# Fitting a helical minibinder to a bacterial antitoxin

The site on this bacterial antitoxin posed a mixed chemical problem. Its helices presented a nonpolar surface rich in alanine, flanked by arginines on one side and a run of acidic residues on the other. A binder had to cover that surface while accommodating both kinds of charge.

Target sequence: MNYAAWFERNPGVCGGQLVIKGTRVPVRTVLASLAEGHRVEDILKNFPGLSDEAMRAVIAFAAASAEEDIPLPQLPAVA

Starting binder, 83 residues: SIIAEGKEAKRQIQALMAELRRLAKVDPKNRGIFLELLELLSKALRRISRDLKARDEYRIEKKLVALKAMINYTRQIFEEADQ

Structure prediction before any mutation:
């Protein structure tokens, strides 16, 4: 999976936390909401810019983190 | 305890994997998503089992939110497919 298509890190956004690309939604918040038992449909309503596909990318990232060996790509430098 | 939470997550993942294997055989419409989730859960199972054997509470604790998220997401996919 190409995580750079779905996620980014920006020091001025959420303290540099990993967020869904183009949004201020932390990946950590999506995972926490799911872990607490919130409905996928409700999570999508609460976070504009979050999609079913982005949810799938978050789950794949969570699985990769459990494997320890899939690093996130570095974000391109802004000229 | 962290060990007990890890063991519970492992049990839930194993139960979901058994159900995913069954559903992939009888629901060709959703087979693709079931096989994807099965692969993801299989990787998580292998890792949490290692950490439990090593009694590595730090690594288990760091994984609990992700594991619970995967478990709850998979259950909701089952509910969606049951319709």
């Amino acid at each position: 999976m190409n995580y750079a298509a779905w996620f980014e890190r920006n020091p001025g956004v959420c303290g540099g936390q990993l967020v869904i690309k183009g949004t201020r939604v932390p990946v950590r918040t999506v995972l926490a909401s799911l872990a607490e038992g919130h409905r996928v449909e409700d999570i999508l309503k609460n976070f504009p810019g979050l999609s079913d596909e982005a949810m799938r990318a978050v789950i794949a990232f969570a699985a990769a983190s459990a494997e320890e060996d899939i690093p996130l790509p570095q974000l391109p430098a802004v000229a | 305890s962290i060990i007990a939470e890890g063991k519970e997550a492992k049990r839930q993942i194993q139960a979901l994997m058994a159900e995913l294997r069954r559903l992939a055989k009888v629901d060709p419409k959703n087979r693709g998503i079931f096989l994807e989730l099965l692969e993801l859960l299989s990787k998580a199972l292998r890792r949490i089992s290692r950490d439990l054997k090593a009694r590595d509470e730090y690594r288990i604790e760091k994984k609990l939110v992700a594991l619970k998220a995967m478990i709850n997401y998979t259950r909701q996919i089952f509910e969606e497919a049951d319709q």

All structures and outcomes here came from computational prediction, and none was measured in an experiment.

In the starting model, binder helix 2 ran from target R56 past A60 and A63 to E67. Binder helix 3 set A69 and Y73 against a patch formed by target L31, L34, A35, V40 and I59. Each mutant was made from, and compared with, the best design so far, called the incumbent. Substitutions always refer to the binder.

## The acidic edge

The substitution K43->R ranked better and gave a new incumbent. On binder helix 2, lysine had rested against target E67, and arginine kept that contact while adding a salt bridge. Its broad guanidinium group probably met the carboxylate more easily. Binder L40 also gained contact with target I59.

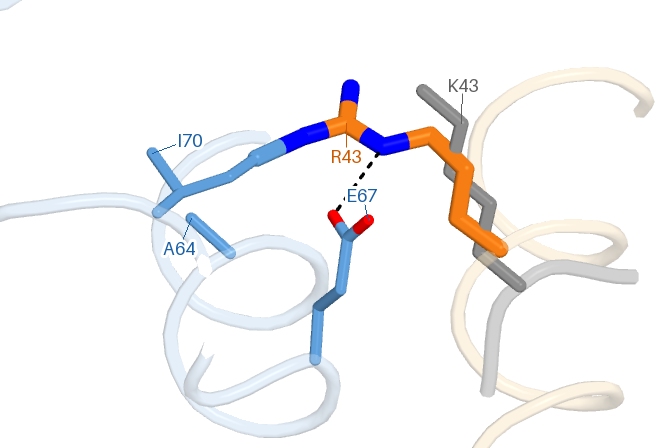
K43->R is shown near target A64, E67 and I70, with the old side chain gray, the new one orange and target residues blue. Throughout, dashed lines are the polar contacts of just the one model drawn; the text follows the consensus of the predictions, so the two can differ.

R59->Y was predicted to be tolerated, without displacing the incumbent. Although binder R59 had paired with target E68 at the start, it had no stable partner in the incumbent, and tyrosine found none either. A salt bridge from binder R46 to target E67 reappeared, with no net benefit.

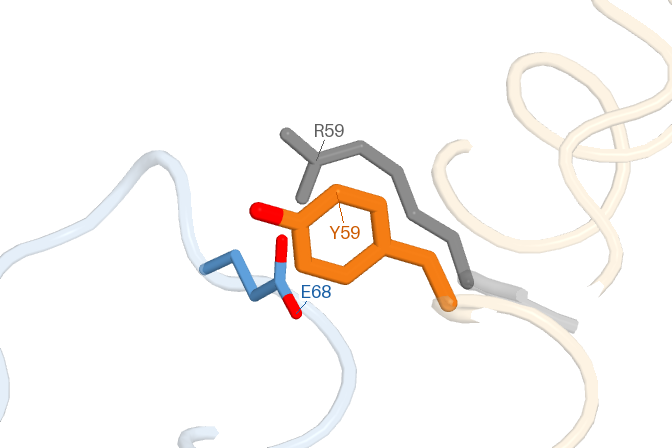
R59->Y is shown beside target E68.

With R47->Y, the ranking was essentially unchanged, and arginine was retained. It had touched target A66 and E67, hydrogen-bonded to the E67 backbone and formed a salt bridge with D69. Tyrosine kept only the packing against E67, suggesting that those polar links added little.

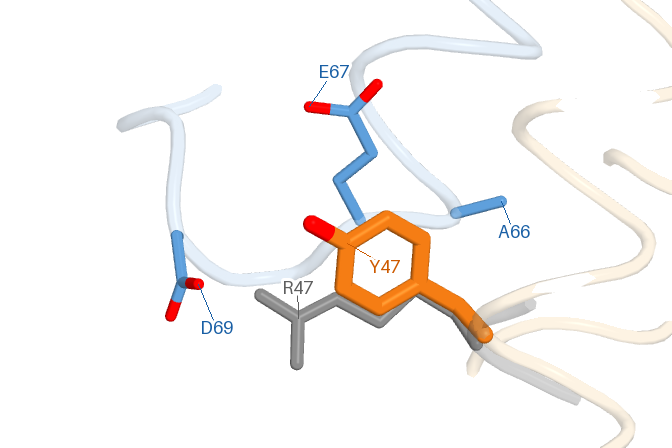
R47->Y is shown with target A66, E67 and D69.

## The nonpolar patch and its borders

The mutant A69->I + Q76->E was far less likely to bind, by the model. Binder A69 had nestled against target L31, L34 and A35, while binder Q76 hydrogen-bonded to the backbone of target H38 and V40. The mutant could not be placed reliably, so its contacts were unknown. Isoleucine may have crowded the patch, or glutamate may have lacked a hydrogen-bond donor that glutamine supplied.

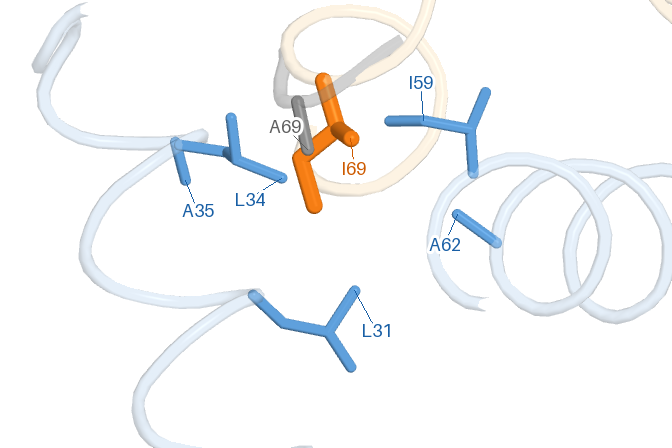
A69->I is shown with target L31, L34, A35, I59 and A62.

I33->M + Y73->E ranked far lower and likewise yielded no trustworthy arrangement of the complex. Binder I33 had leaned on target R56, and the binder's Y73 had covered target L34, V40, R56 and I59. Burying a carboxylate on this largely nonpolar surface would be costly, which made glutamate the likelier cause, although the pair did not isolate it.

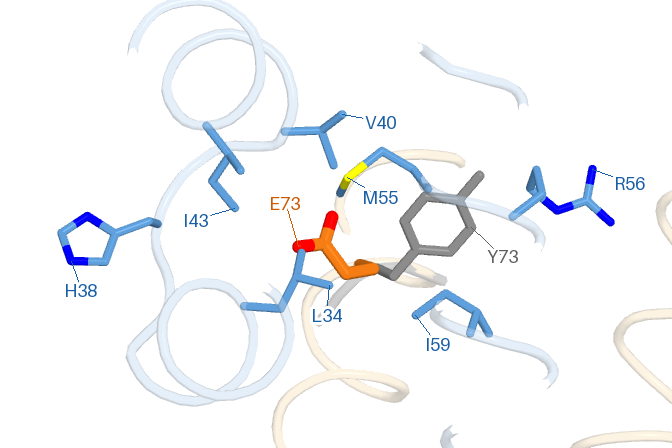
Y73->E is overlaid on the incumbent's pose, near target L34, V40, M55, R56 and I59.

R47->V + A69->V was expected to hurt and was set aside. Binder V47 touched target E67 but lacked arginine's polar links. Binder V69 kept alanine's partners and added target A62, while binder V65 lost contact with target L31. Since position 47 had already accepted tyrosine, the extra bulk at 69 was the more plausible culprit.

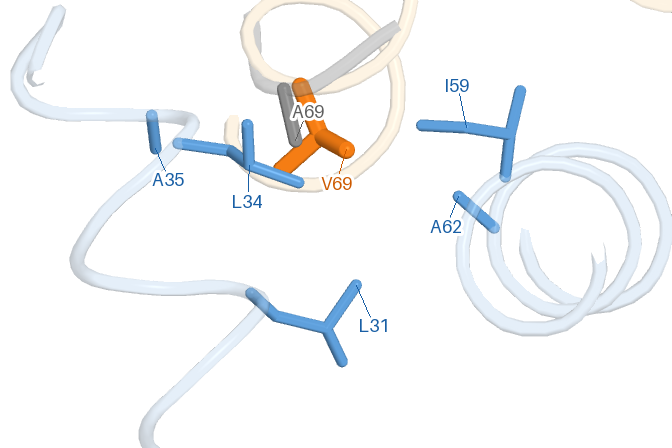
A69->V is shown among target L31, L34, A35, I59 and A62.

## Target R56 and the neighbouring helical faces

I33->D ranked level with the incumbent and was not kept. Aspartate replaced isoleucine's packing against target R56 with a salt bridge. That arginine also gained a contact from binder L37 and a hydrogen bond from binder Y73. The cost of stripping water from the charges may have offset these additions.

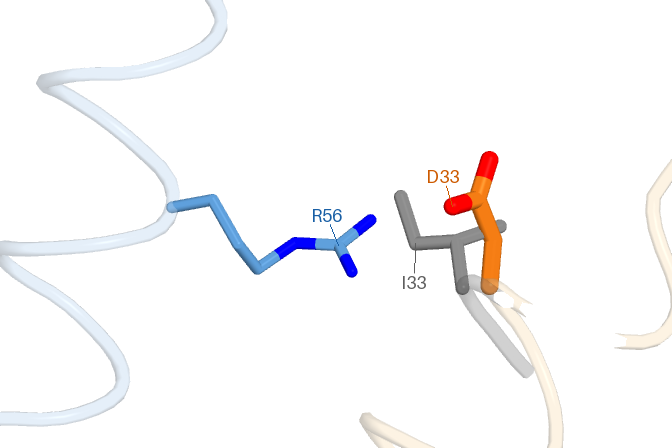
I33->D is shown next to target R56.

The pair I33->T + K63->L was predicted to be neutral, so the incumbent stood. Threonine only grazed target R56 and leucine only grazed target A66, where their predecessors had packed. Binder Y73 gained a hydrogen bond to target R56, and binder R47 lost its bond to the target E67 backbone. Neither original side chain appeared essential.

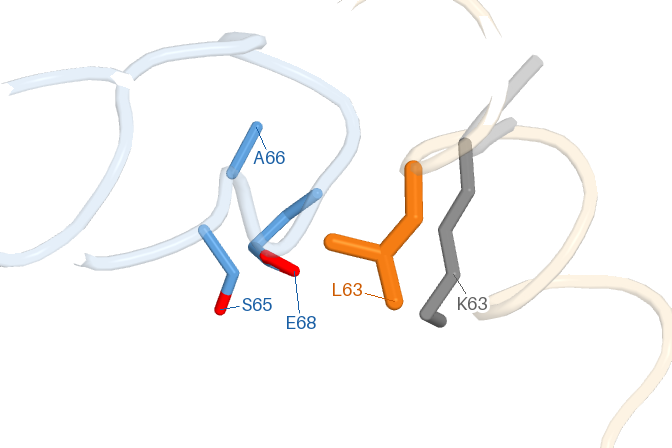
K63->L is shown with target S65, A66 and E68.

R59->M + Y73->T was predicted to be severely damaging, and no dependable binding geometry emerged. Binder R59 had held no lasting contact, whereas binder Y73 had spanned target L34, V40, R56 and I59. Threonine was probably too short to cover that surface. Together with the glutamate mutant, this suggested that losing the ring mattered even when no charge replaced it.

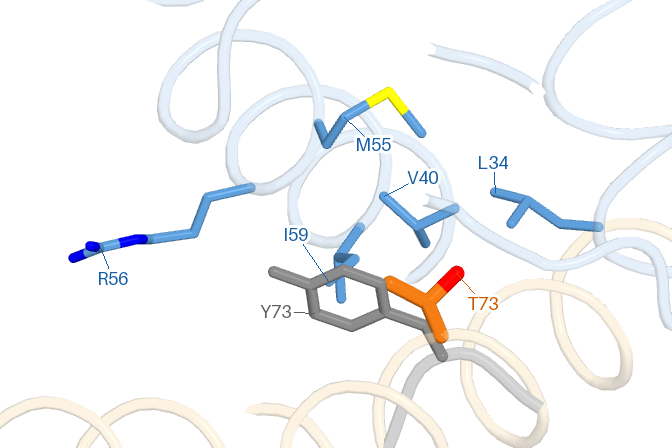
Y73->T is shown with target L34, V40, M55, R56 and I59.

K63->Y + A69->L ranked far worse, leaving the binder's placement uncertain. In the incumbent, binder K63 had lain against target A66, and binder A69 against target L31, L34 and A35. An effect of the tyrosine could not be excluded, but leucine fitted the pattern of isoleucine and valine: a larger residue at 69 seemed to obstruct the close approach of the helices.

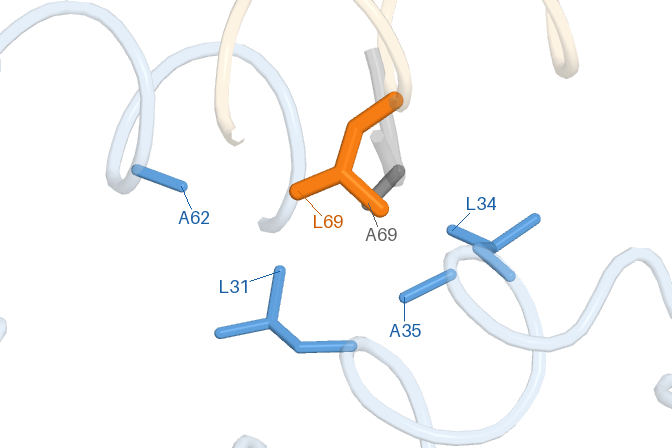
A69->L is shown facing target L31, L34, A35 and A62.

## Along the target's alanine-rich helix

R43->F made no appreciable difference to the ranking, and arginine stayed. Phenylalanine preserved the packing against target E67 without the salt bridge. The earlier gain from arginine therefore could not safely be assigned to charge alone, since a broad, flat side chain seemed to serve about as well.

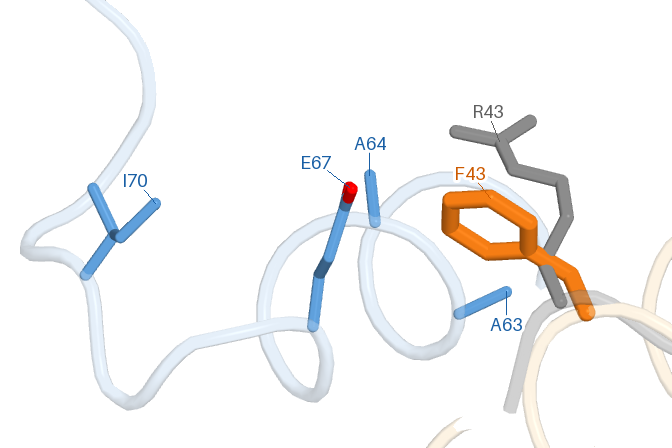
R43->F is shown with target A63, A64, E67 and I70.

L40->W + A69->V was less likely to bind, by the model. Tryptophan touched target I59, A60 and A63, just as leucine had, and valine again added target A62 to alanine's partners. The contacts alone did not explain the decline. Valine at 69 had now ranked lower with two different companions, however, strengthening the inference that space there was tight.

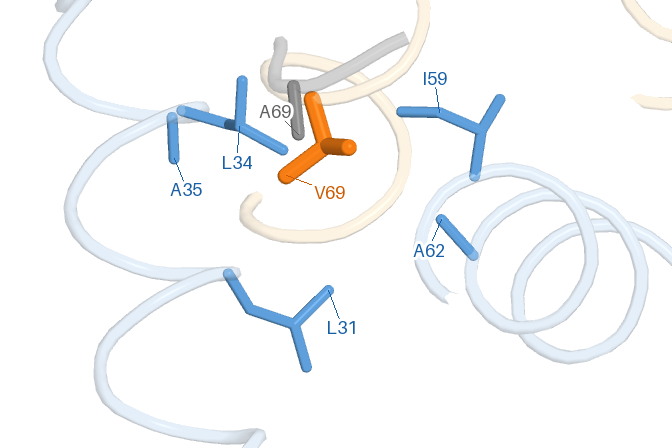
A69->V is shown against target L31, L34, A35, I59 and A62.

L40->N + K63->V ranked higher, and both substitutions joined R43 in the incumbent. Asparagine kept contact with target A63 but gave up I59 and A60, while valine took over lysine's contact with target A66. Binder R43 now reached target A63 and A64, and binder R46 regained its salt bridge with target E67. Meanwhile, binder R47 released target E67, and binder A66 drew back from target A62. A small resettling of the interface may have produced the gain, but neither substitution could be credited alone.

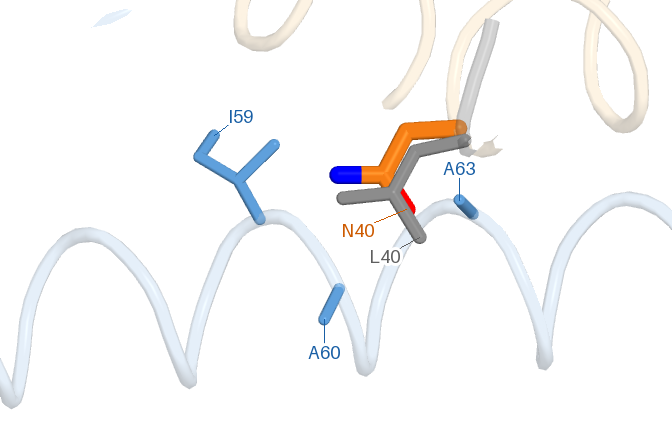
L40->N is shown opposite target I59, A60 and A63.

N40->I was predicted to be tolerated but offered no advantage, so asparagine remained. Isoleucine restored packing against target I59 and A60 alongside A63. Wider nonpolar coverage from this position apparently counted for little, and the preceding gain did not seem to require asparagine.

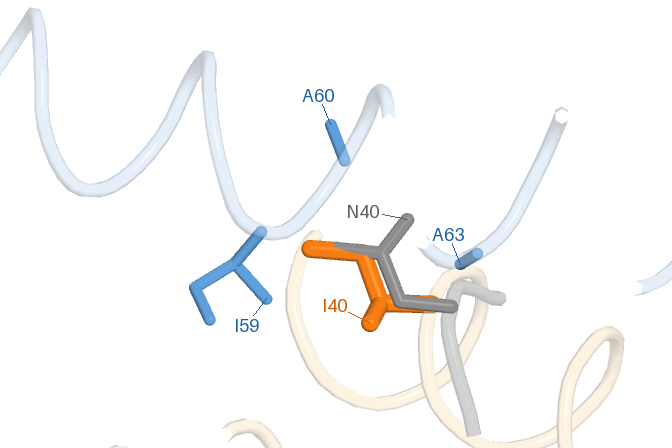
N40->I is shown with target I59, A60 and A63.

## The charged flanks and the helix end

I33->K + R59->Y ranked worse. Lysine lost isoleucine's contact with target R56, perhaps through repulsion between like charges. Binder R59 had by now formed a salt bridge with target D69, which tyrosine merely brushed, and binder R43 also lost contact with target A64. The same tyrosine had been harmless when R59 lacked a partner, so the lysine, the changed context or both could have been responsible.

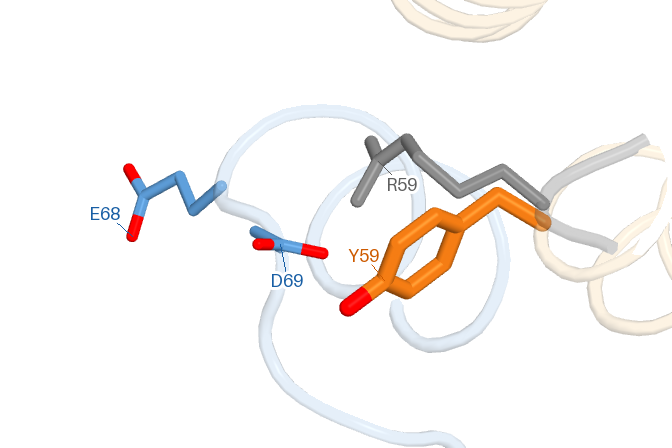
R59->Y is shown near target E68 and D69.

R46->H was expected neither to help nor to hurt, and was not carried forward. Histidine gave up the salt bridge to target E67 and made no persistent contact in its place. Binder R43 already engaged that glutamate, which may have made R46 redundant.

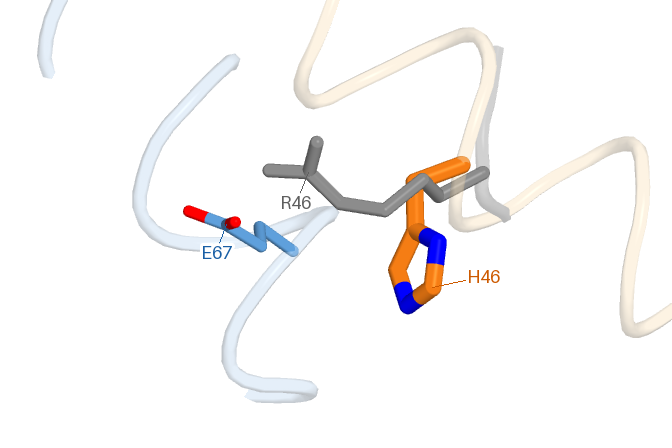
R46->H is shown beside target E67.

R47->G + A66->L was predicted to be advantageous and became the incumbent. Binder A66 had scarcely reached target A62, whereas leucine packed against target L31, A62, S65 and L72. Glycine surrendered arginine's packing and backbone hydrogen bond at target A66, but binder R59 gained a bond to that backbone. Leucine plausibly filled a vacant nonpolar space, although its effect was not separated from that of glycine.

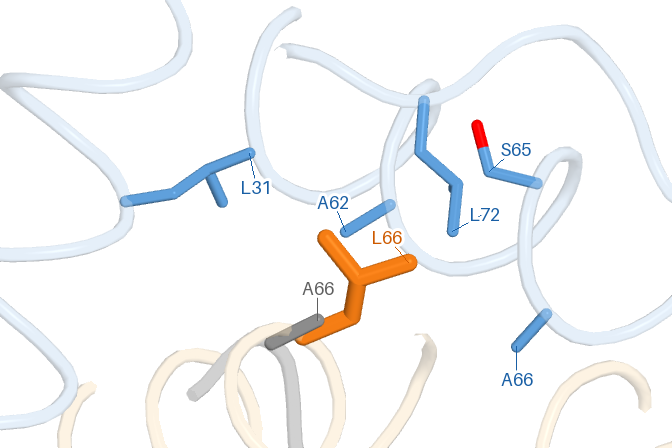
A66->L is shown among target L31, A62, S65, A66 and L72.

A18->K + R43->K ranked about the same and was not adopted. Position 18, on binder helix 1, had no regular target contact with either side chain. Lysine at 43 still touched target A63 and E67 but lost A64 and the salt bridges to E67 and E68. Binder L66 also lost target L72, while a new salt bridge from binder K62 to target D69 may have compensated.

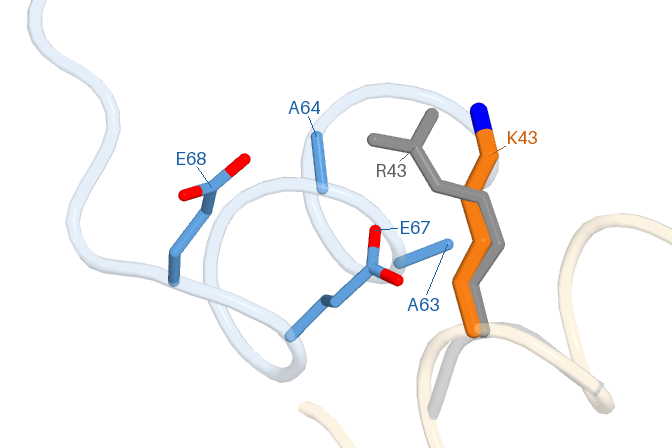
R43->K is shown with target A63, A64, E67 and E68.

## The interface as a whole

The best design carried L40->N + K43->R + R47->G + K63->V + A66->L. It ranked far better than the start, and its interface was predicted with confidence.

Final sequence: SIIAEGKEAKRQIQALMAELRRLAKVDPKNRGIFLELLENLSRALRGISRDLKARDEYRIEKVLVLLKAMINYTRQIFEEADQ

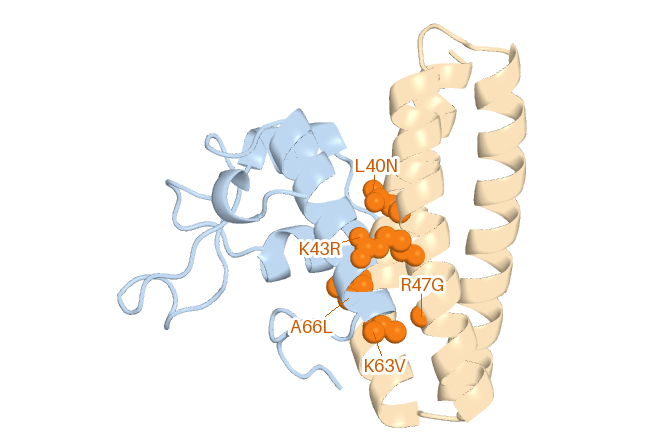
The final complex is shown with the target pale blue, the binder pale orange and side chains that differ from the start as orange spheres.

The predictions favored a binder anchored by helix 3, with side chains sized to the target's nonpolar surface. That meant a small alanine at binder position 69, a tyrosine at 73 and probably a larger aliphatic residue such as leucine at 66, each inferred from paired substitutions. Around them, binder M70 covered target I59, A62 and A63, binder N72 and Q76 hydrogen-bonded to the target backbone, and binder E36 and E79 paired with target R56 and R39, respectively. None of these supporting residues was tested alone.

Elsewhere the predictions were more permissive. Arginine or phenylalanine suited binder position 43 opposite target E67, asparagine or isoleucine served at 40, and individual salt bridges were often dispensable. They favored avoiding anything bulkier than alanine at 69, a short or acidic replacement for Y73 and, less certainly, glutamate at 76 or lysine at 33 combined with the loss of an engaged R59.